# Side-chain chemistry at a nanobody interface with an Azospirillum antitoxin

The helical site on this Azospirillum antitoxin posed a mixed chemical problem. Its acidic side chains offered salt bridges but are costly to remove from water, while the alanines, leucine and isoleucine among them offered nonpolar surface that rewards a close fit. A binder had to accommodate both. All structures and effects on binding described here were computed, and none was tested experimentally.

Target sequence, possibly one domain of the protein: MATRHEDSPEHKKAHDLAEQALDKAAGGDPRKARDLIEEAKSIDPKIGEEMAREAAEDQKKADKFVDKTDR

Starting nanobody (VHH), 122 residues: QVQLQESGGGLVQAGGSLRLSCAASGNIFEFFPVGWYRQAPGKEREFVAGIAMFDYTTYADSVKGRFTISRDNAKNTVYLQMNSLKPEDTAVYYCAVRIRRRSSRGDAKTYWGQGTQVTVSS

Co-folded model of the target and the binder:
């Protein structure tokens, strides 16, 4: 399974479920978020690596523009 | 509103260890990337260690092998175990979480703690 096949139907579905999980977690429903994460992993086991990579890239941008975010 | 509270800082001799904790007011660390950062006087803030969804961890080169980030989801707490401390590790250490929703990718917010001082004497 290669990361350059990120357009596969399975990958797209898994990514969408993981993104929905973020919405549920931010909205205060961690149980539903966890369920969605487990479903995403069952479809594409590599989804965790992609989400971690996306988070790392976003963090690098935030570090470069230091403290633009409201607390 | 997310509130983060760091603890565990202090004065320690070179070669010693400290364990930092970051507790959150919500059940968020399981899902959103959490990082430890540090800032020494007169220097830019720098990344130290991070833990993301699925327990992916990342470390700055300067701390690899000496520092370990971990998470306890039941307590909504992230830890930084710092071993083999050196004077150059002296800094204020901050934890931060970056929270975004699916539809607001460009509007993600980073929430910071107040910081905890780590001082390593030679």
């Amino acid at each position: 399974m290669a990361t350059r096949h990120e357009d596969s139907p399975e990958h797209k579905k898994a990514h969408d479920l993981a993104e929905q999980a973020l919405d549920k977690a931010a909205g205060g429903d961690p149980r539903k978020a966890r369920d969605l994460i487990e479903e995403a992993k069952s479809i594409d086991p590599k989804i965790g690596e992609e989400m971690a990579r996306e988070a790392a890239e976003d963090q690098k941008k935030a570090d470069k523009f230091v403290d633009k975010t409201d607390r | 509103q997310v509130q983060l509270q760091e603890s565990g800082g202090g004065l320690v001799q070179a070669g010693g260890s400290l364990r930092l904790s970051c507790a959150a007011s919500g059940n968020i660390f399981e899902f959103f990337p959490v990082g430890w950062y540090r800032q020494a006087p007169g220097k830019e803030r720098e990344f130290v260690a991070g833990i993301a969804m699925f327990d992916y961890t990342t470390y700055a080169d300067s701390v690899k092998g000496r520092f370990t980030i971990s998470r306890d989801n039941a307590k909504n707490t992230v830890y930084l175990q710092m071993n083999s401390l050196k004077p150059e590790d002296t800094a204020v250490y901050y934890c931060a979480v970056r929270i975004r929703r699916r539809s607001s990718r460009g509007d993600a917010k980073t929430y910071w703690g107040q910081g905890t001082q780590v001082t390593v004497s030679s």

Numbering runs sequentially along each chain and follows no antibody scheme. Each step made its replacements in the running best, initially the starting nanobody, and was compared with it. Residues belong to the binder unless assigned to the target.

## 1. p.Tyr56Phe and p.Ala108Arg

Combining p.Tyr56Phe in CDR2 with p.Ala108Arg in CDR3 left predicted affinity about the same. Phe56 still rested against target Gly48, Glu49 and Ala52 but, lacking a hydroxyl, lost the hydrogen bond to the Glu49 backbone. Arg108 formed a salt bridge with target Asp58, while Arg105 lost its bridge to target Glu19. Gains and losses may have cancelled, and neither replacement was kept.

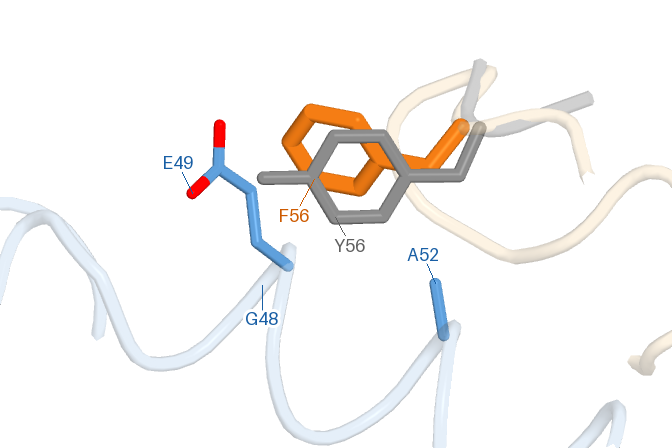
The p.Tyr56Phe replacement beside target Gly48, Glu49 and Ala52, with the old side chain gray, the new one orange and target residues blue. These views use one predicted model apiece and draw its polar contacts as dashes; only those that persist from model to model count as bonds in the text.

## 2. p.Asn27Leu and p.Lys109His

The prediction scarcely moved with p.Asn27Leu in CDR1 and p.Lys109His in CDR3. Leucine gave up the contact of Asn27 with target Pro30, and neither residue at position 109 engaged the target steadily. Arg105 again lost target Glu19. These contacts appeared dispensable, and the running best stood.

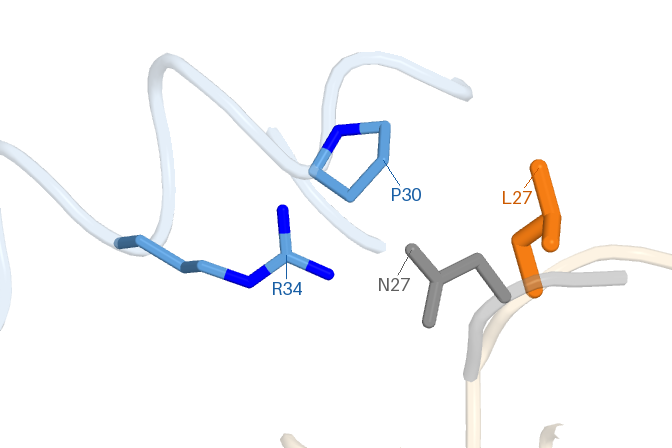
The p.Asn27Leu replacement near target Pro30 and Arg34.

## 3. p.Arg98Asn

In CDR3, p.Arg98Asn had no clear effect on predicted binding and was not retained. Arg98 had lain against target Asp58 and Ala62, pairing its charge with the aspartate, whereas the shorter, neutral asparagine only grazed them. Pro33 gained contact with target Gln59, but Tyr56 lost side contact with target Glu49 and Arg105 its bridge to target Glu19. In this background, the arginine was expendable.

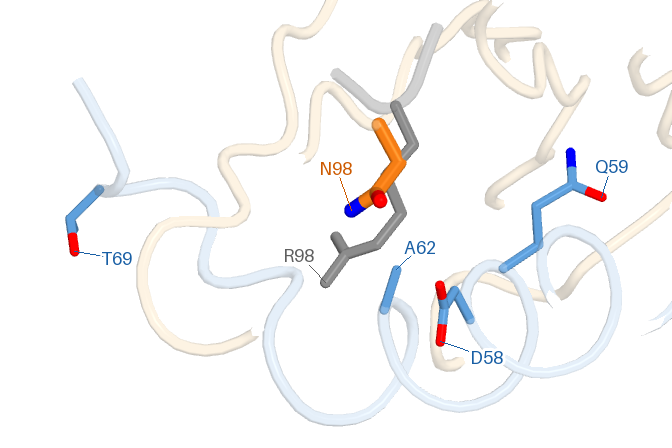
The p.Arg98Asn replacement with target Asp58, Gln59 and Ala62.

## 4. p.Met53Trp and p.Arg100Lys

A variant carrying p.Met53Trp in CDR2 and p.Arg100Lys in CDR3 came out level in the prediction. The large indole kept methionine's contacts with target Leu22 and Ile37 and added target Gly48, Met51 and Ala52. Lys100, however, relinquished target Glu19 and Leu22, and Arg98 lost its salt bridge. Broader nonpolar coverage may have offset weaker charge pairing. The pair was set aside.

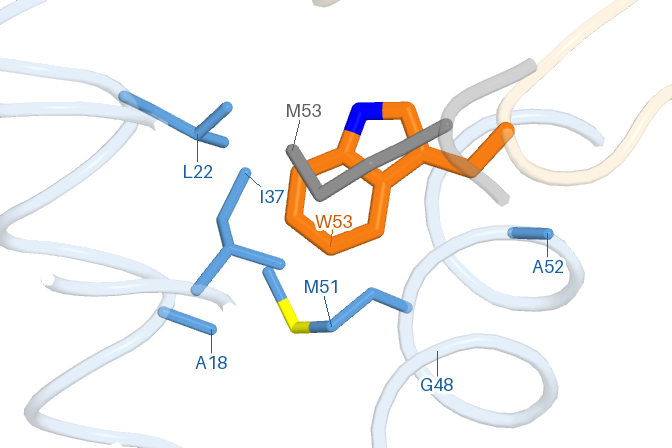
The p.Met53Trp replacement among target Leu22, Ile37, Gly48, Met51 and Ala52.

## 5. p.Arg100Tyr

Predicted affinity was essentially unchanged by p.Arg100Tyr, which was not adopted. Tyrosine preserved the contact with target Leu22 but could not form the salt bridge to target Glu19. The Val34 backbone gained a hydrogen bond to target Gln59, while Arg98 lost its bridge to target Asp58. As with lysine, the design tolerated losing the Glu19 pairing.

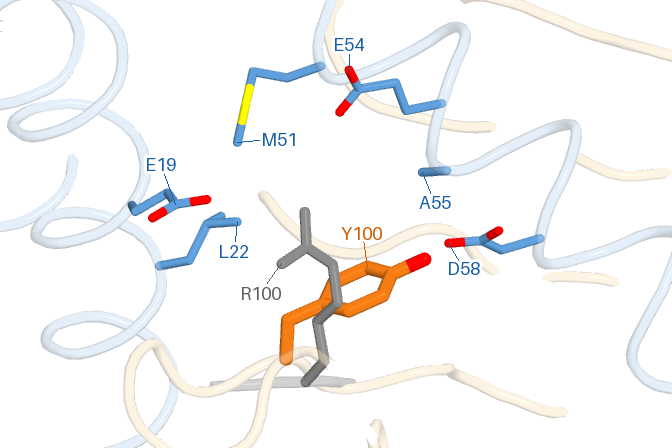
The p.Arg100Tyr replacement near target Glu19, Leu22 and Asp58.

## 6. p.Arg105Lys

The CDR3 replacement p.Arg105Lys was predicted to leave binding much as it was. Arginine had bridged target Glu19 and Glu54, whereas lysine only brushed Glu19. Exposed salt bridges often contribute little because water competes for both partners, which may have applied here. The running best was unchanged.

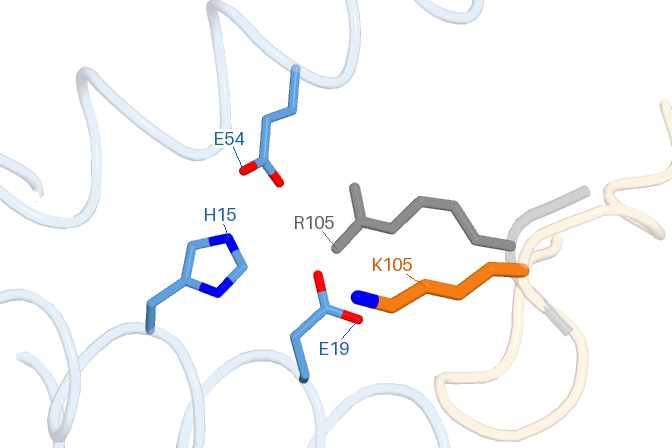
The p.Arg105Lys replacement near target Glu19 and Glu54.

## 7. p.Ile28Val and p.Arg105Pro

Together, p.Ile28Val in CDR1 and p.Arg105Pro made no appreciable difference to the prediction, and both were dropped. Position 28 had no lasting target contact before or after. Proline removed the charge and salt bridges at position 105, strengthening the inference that they added little.

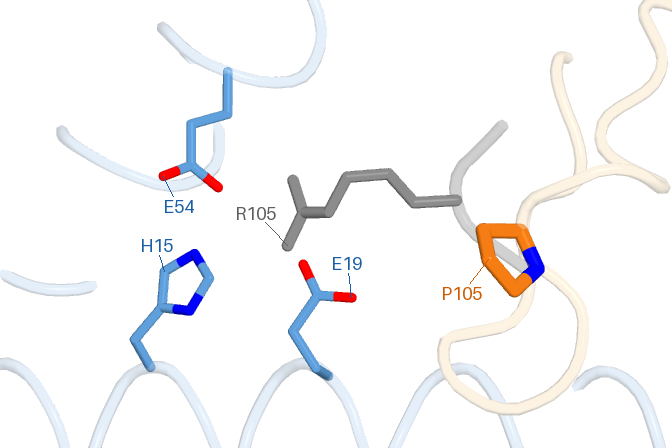
The p.Arg105Pro replacement near target His15, Glu19 and Glu54.

## 8. p.Phe54Ala and p.Arg101Ala

The pair p.Phe54Ala in CDR2 and p.Arg101Ala in CDR3 was predicted to boost binding greatly, and became the running best. Phe54 had touched target Ile37, Lys41, Ile47 and Gly48, of which alanine kept only Gly48. Arg101 had contacted target Ala26 and hydrogen-bonded to the target Asp23 backbone, whereas Ala101 sat against target Leu22 and Asp23. Nearby, Arg100 switched its salt bridge from target Glu19 to Asp58, and the Ser103 backbone gained a hydrogen bond to target Asp23.

Removing bulk may have let the loops settle more favorably, although neither replacement could be credited alone.

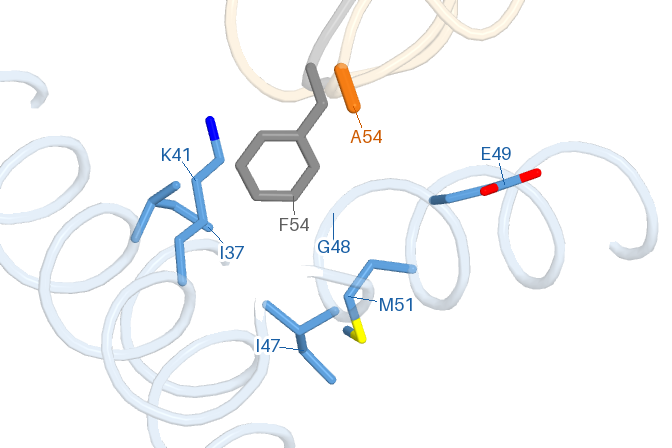
The p.Phe54Ala replacement with target Ile37, Lys41, Ile47 and Gly48.

## 9. p.Pro33Leu

Predicted affinity increased with p.Pro33Leu in CDR1, and the replacement was carried forward. Proline had contacted target Ala55, while leucine reached Ala56 and Gln59 as well. Alanines leave room on a helix surface, and the longer, branched side chain probably filled it.

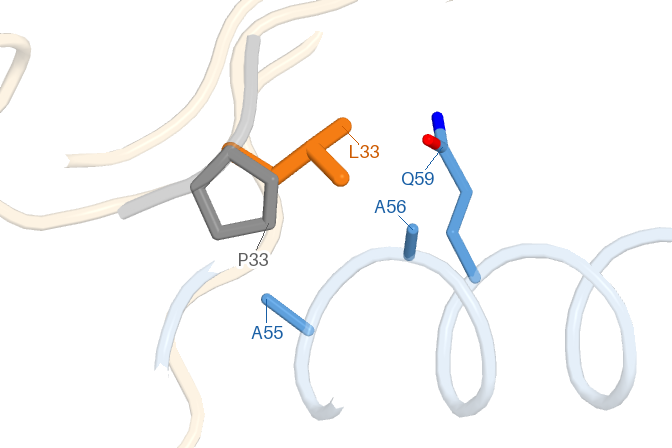
The p.Pro33Leu replacement against target Ala55, Ala56 and Gln59.

## 10. p.Arg98Thr

Introducing p.Arg98Thr was predicted to destabilize the complex severely, so it was discarded. Arg98 had spanned target Asp58, Gln59 and Ala62 with a salt bridge to Asp58, but threonine touched only Gln59. Framework Tyr37 lost the hydrogen bond it had by then formed with target Asp63, and CDR2 contacts rearranged.

Asparagine had been tolerated in step 3, so charge loss alone was an incomplete explanation. The revised interface may have depended more on Arg98, or threonine's branching may have fitted poorly.

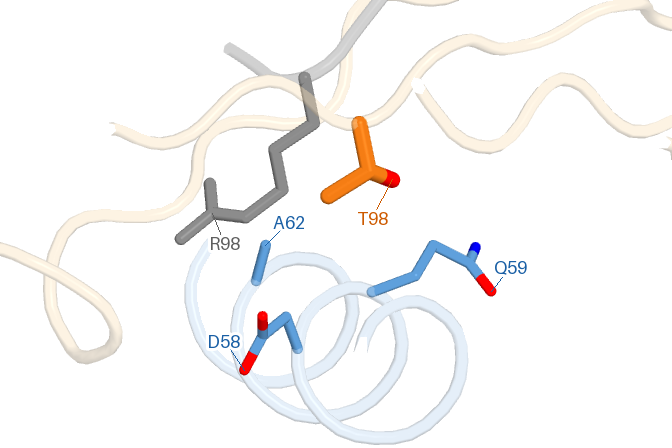
The p.Arg98Thr replacement with target Asp58, Gln59 and Ala62.

## 11. p.Phe31Met and p.Met53Asp

With p.Phe31Met in CDR1 and p.Met53Asp in CDR2, the design came out far behind in the prediction and was rejected. It could not be placed reliably on the target, so its contacts were unknown. Phe31 had occupied a patch formed by target Ala25, Pro30, Ala33, Arg34 and Ile37, and Met53 had met target Ile37, Gly48 and Met51. Losing the aromatic ring, putting a charge against nonpolar surface, or both could have been responsible.

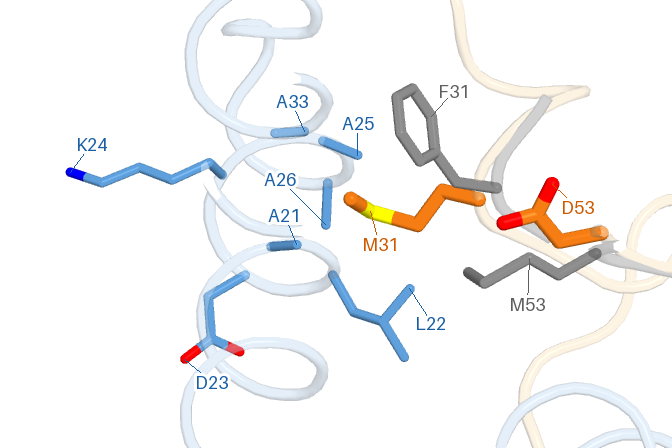
The p.Phe31Met and p.Met53Asp variant laid onto the earlier design's pose, with target Leu22, Ala25, Ala26 and Ala33.

## 12. p.Asn27Arg

The replacement p.Asn27Arg proved neutral in the prediction and was not kept. Arginine maintained the contact with target Pro30 without finding a salt-bridge partner, and Glu30 lost its close packing against target Arg34. Together with step 2, this suggested a permissive position.

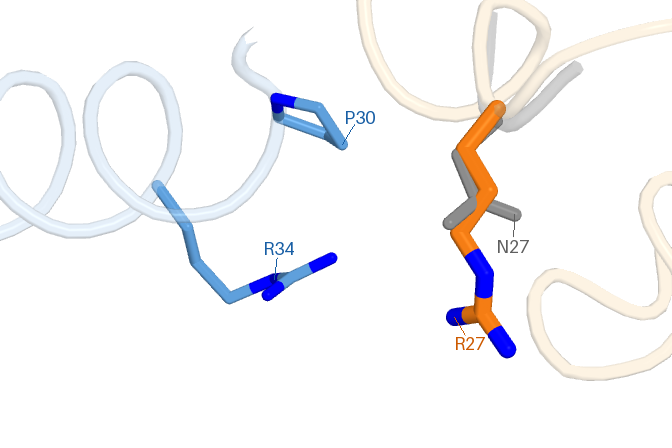
The p.Asn27Arg replacement near target Pro30 and Arg34.

## 13. p.Phe32Ser and p.Arg98Leu

Predicted affinity decreased sharply when p.Phe32Ser in CDR1 accompanied p.Arg98Leu, and the running best was retained. Serine lost the ring's hold on target Leu22, Ala25 and Ala26. Leu98 touched target Ala55 and Gln59 but had no charge to offer target Asp58. The binder shifted, separating Leu33 from target Gln59 and Tyr37 from target Asp63. This step could not apportion the loss between the replacements.

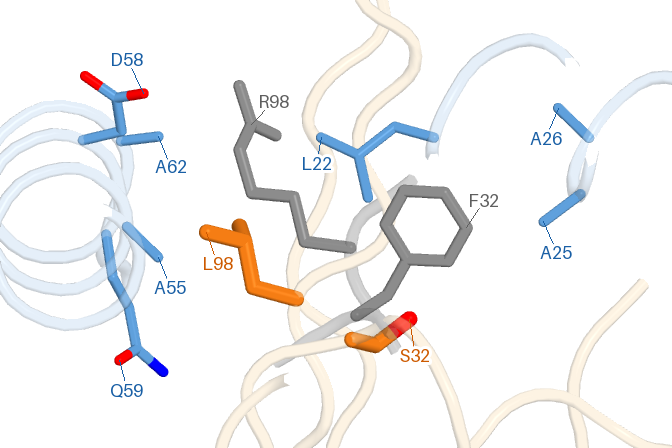
The p.Phe32Ser and p.Arg98Leu replacements with target Leu22, Ala25, Ala26, Ala55, Asp58 and Gln59.

## 14. p.Phe32Asn

On its own, p.Phe32Asn was predicted to diminish binding greatly, and it too was discarded. The small polar amide only skimmed target Leu22, abandoning target Ala25 and Ala26. The binder again moved, and the Tyr37 hydrogen bond to target Asp63 broke. Consistent with the serine variant, the phenyl ring appeared to anchor the binder on this nonpolar patch.

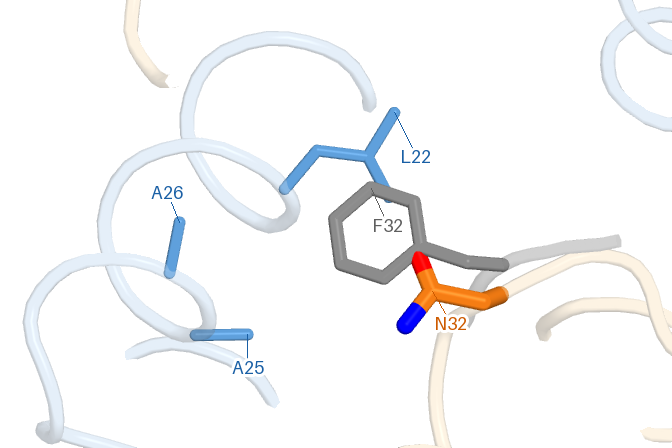
The p.Phe32Asn replacement facing target Leu22, Ala25 and Ala26.

## 15. p.Ile99Arg

The CDR3 replacement p.Ile99Arg fell far behind in the prediction and was not carried forward. Ile99 had rested on target Ala26, and the variant yielded no dependable binding geometry. A long, charged side chain may have been unsuited to this small nonpolar contact, despite the acidic residues nearby.

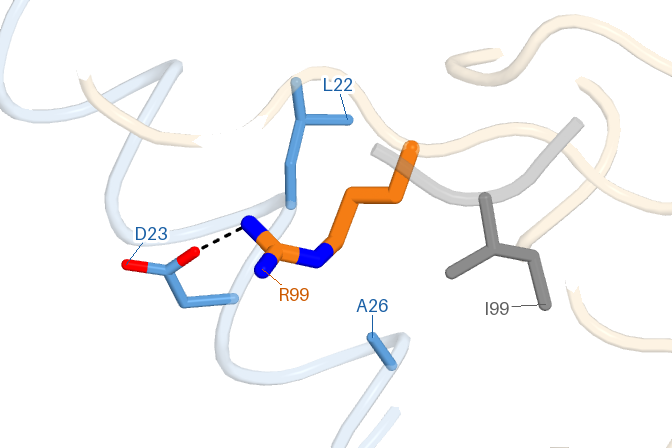
The p.Ile99Arg replacement near target Leu22, Asp23 and Ala26.

## 16. p.Ile99Trp

Likewise, p.Ile99Trp was predicted to destabilize the complex strongly, leaving the running best in place. Again no trustworthy arrangement emerged. Since tryptophan is largely nonpolar, charge could not explain both results. Limited space beside target Ala26, or a role for isoleucine in shaping the loop, would fit both.

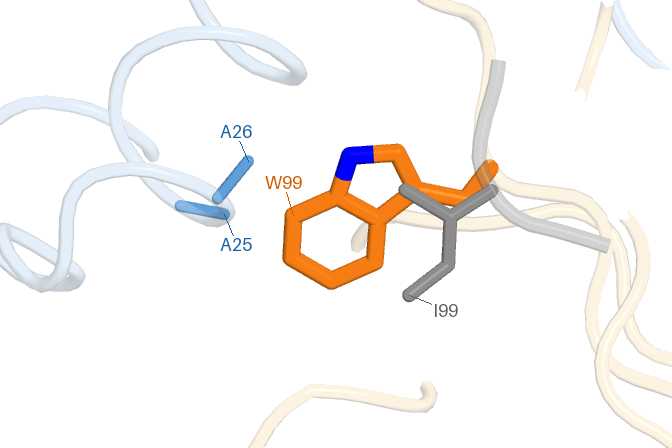
The p.Ile99Trp replacement near target Ala25 and Ala26.

## 17. p.Ser104Leu and p.Arg105Pro

In CDR3, p.Ser104Leu with p.Arg105Pro came out ahead in the prediction and became the running best. Neither position made steady target contact before or after, Arg105 having already lost its early salt bridges. Arg100 nevertheless moved its bridge from target Asp58 to Glu54, and Ala101 lost contact with target Asp23.

An indirect effect on loop shape was plausible, since proline restricts the backbone, but the contacts did not establish a cause. Proline had made no evident difference in the context of step 7, and leucine was never tried alone.

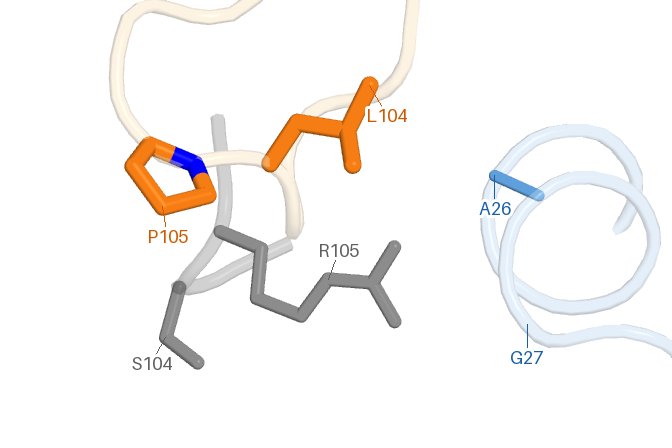
The p.Ser104Leu and p.Arg105Pro replacements with target Ala26 and Gly27.

## The resulting design and the demands of the site

The best design overall carried p.Pro33Leu, p.Phe54Ala, p.Arg101Ala, p.Ser104Leu and p.Arg105Pro. Its predicted binding far exceeded that of the starting nanobody, and its interface was modeled with confidence.

Final sequence: QVQLQESGGGLVQAGGSLRLSCAASGNIFEFFLVGWYRQAPGKEREFVAGIAMADYTTYADSVKGRFTISRDNAKNTVYLQMNSLKPEDTAVYYCAVRIRARSLPGDAKTYWGQGTQVTVSS

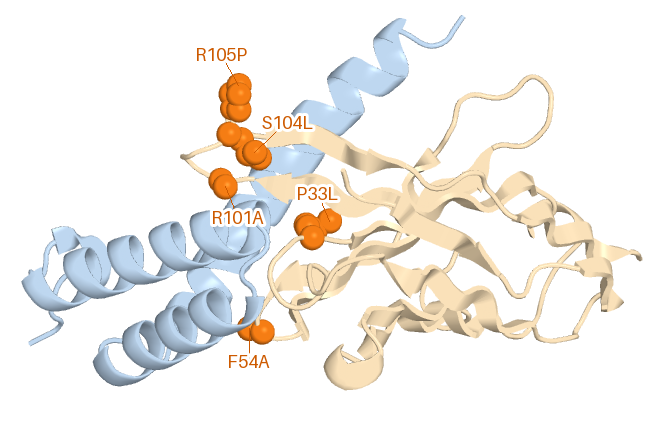
The whole final complex, with the target pale blue, the binder pale orange and side chains that differ from the start as orange spheres.

The predictions favored a well-fitted nonpolar core: Phe32 over target Leu22, Ala25 and Ala26, Ile99 beside target Ala26, and Leu33 along target Ala55, Ala56 and Gln59. They also supported keeping Phe31 and Met53 around target Ile37, although the evidence came from changing both at once. Alanines at positions 54 and 101 were favored as a pair, as were Leu104 and Pro105.

Around this core, the favored design paired Arg98 with target Asp58, Arg100 with target Glu54 and Arg102 with target Asp16 and Asp23, while Tyr37 hydrogen-bonded to target Gln59 and Asp63. Arg102 and Tyr37 were never varied, and positive charge at positions 100 and 105 was dispensable in the starting design.

The predictions argued against small polar residues at position 32, bulky ones at 99, threonine at 98 in the improved interface, and methionine at 31 combined with aspartate at 53. On this acidic target, they favored fitting side-chain size to the nonpolar patches over accumulating salt bridges.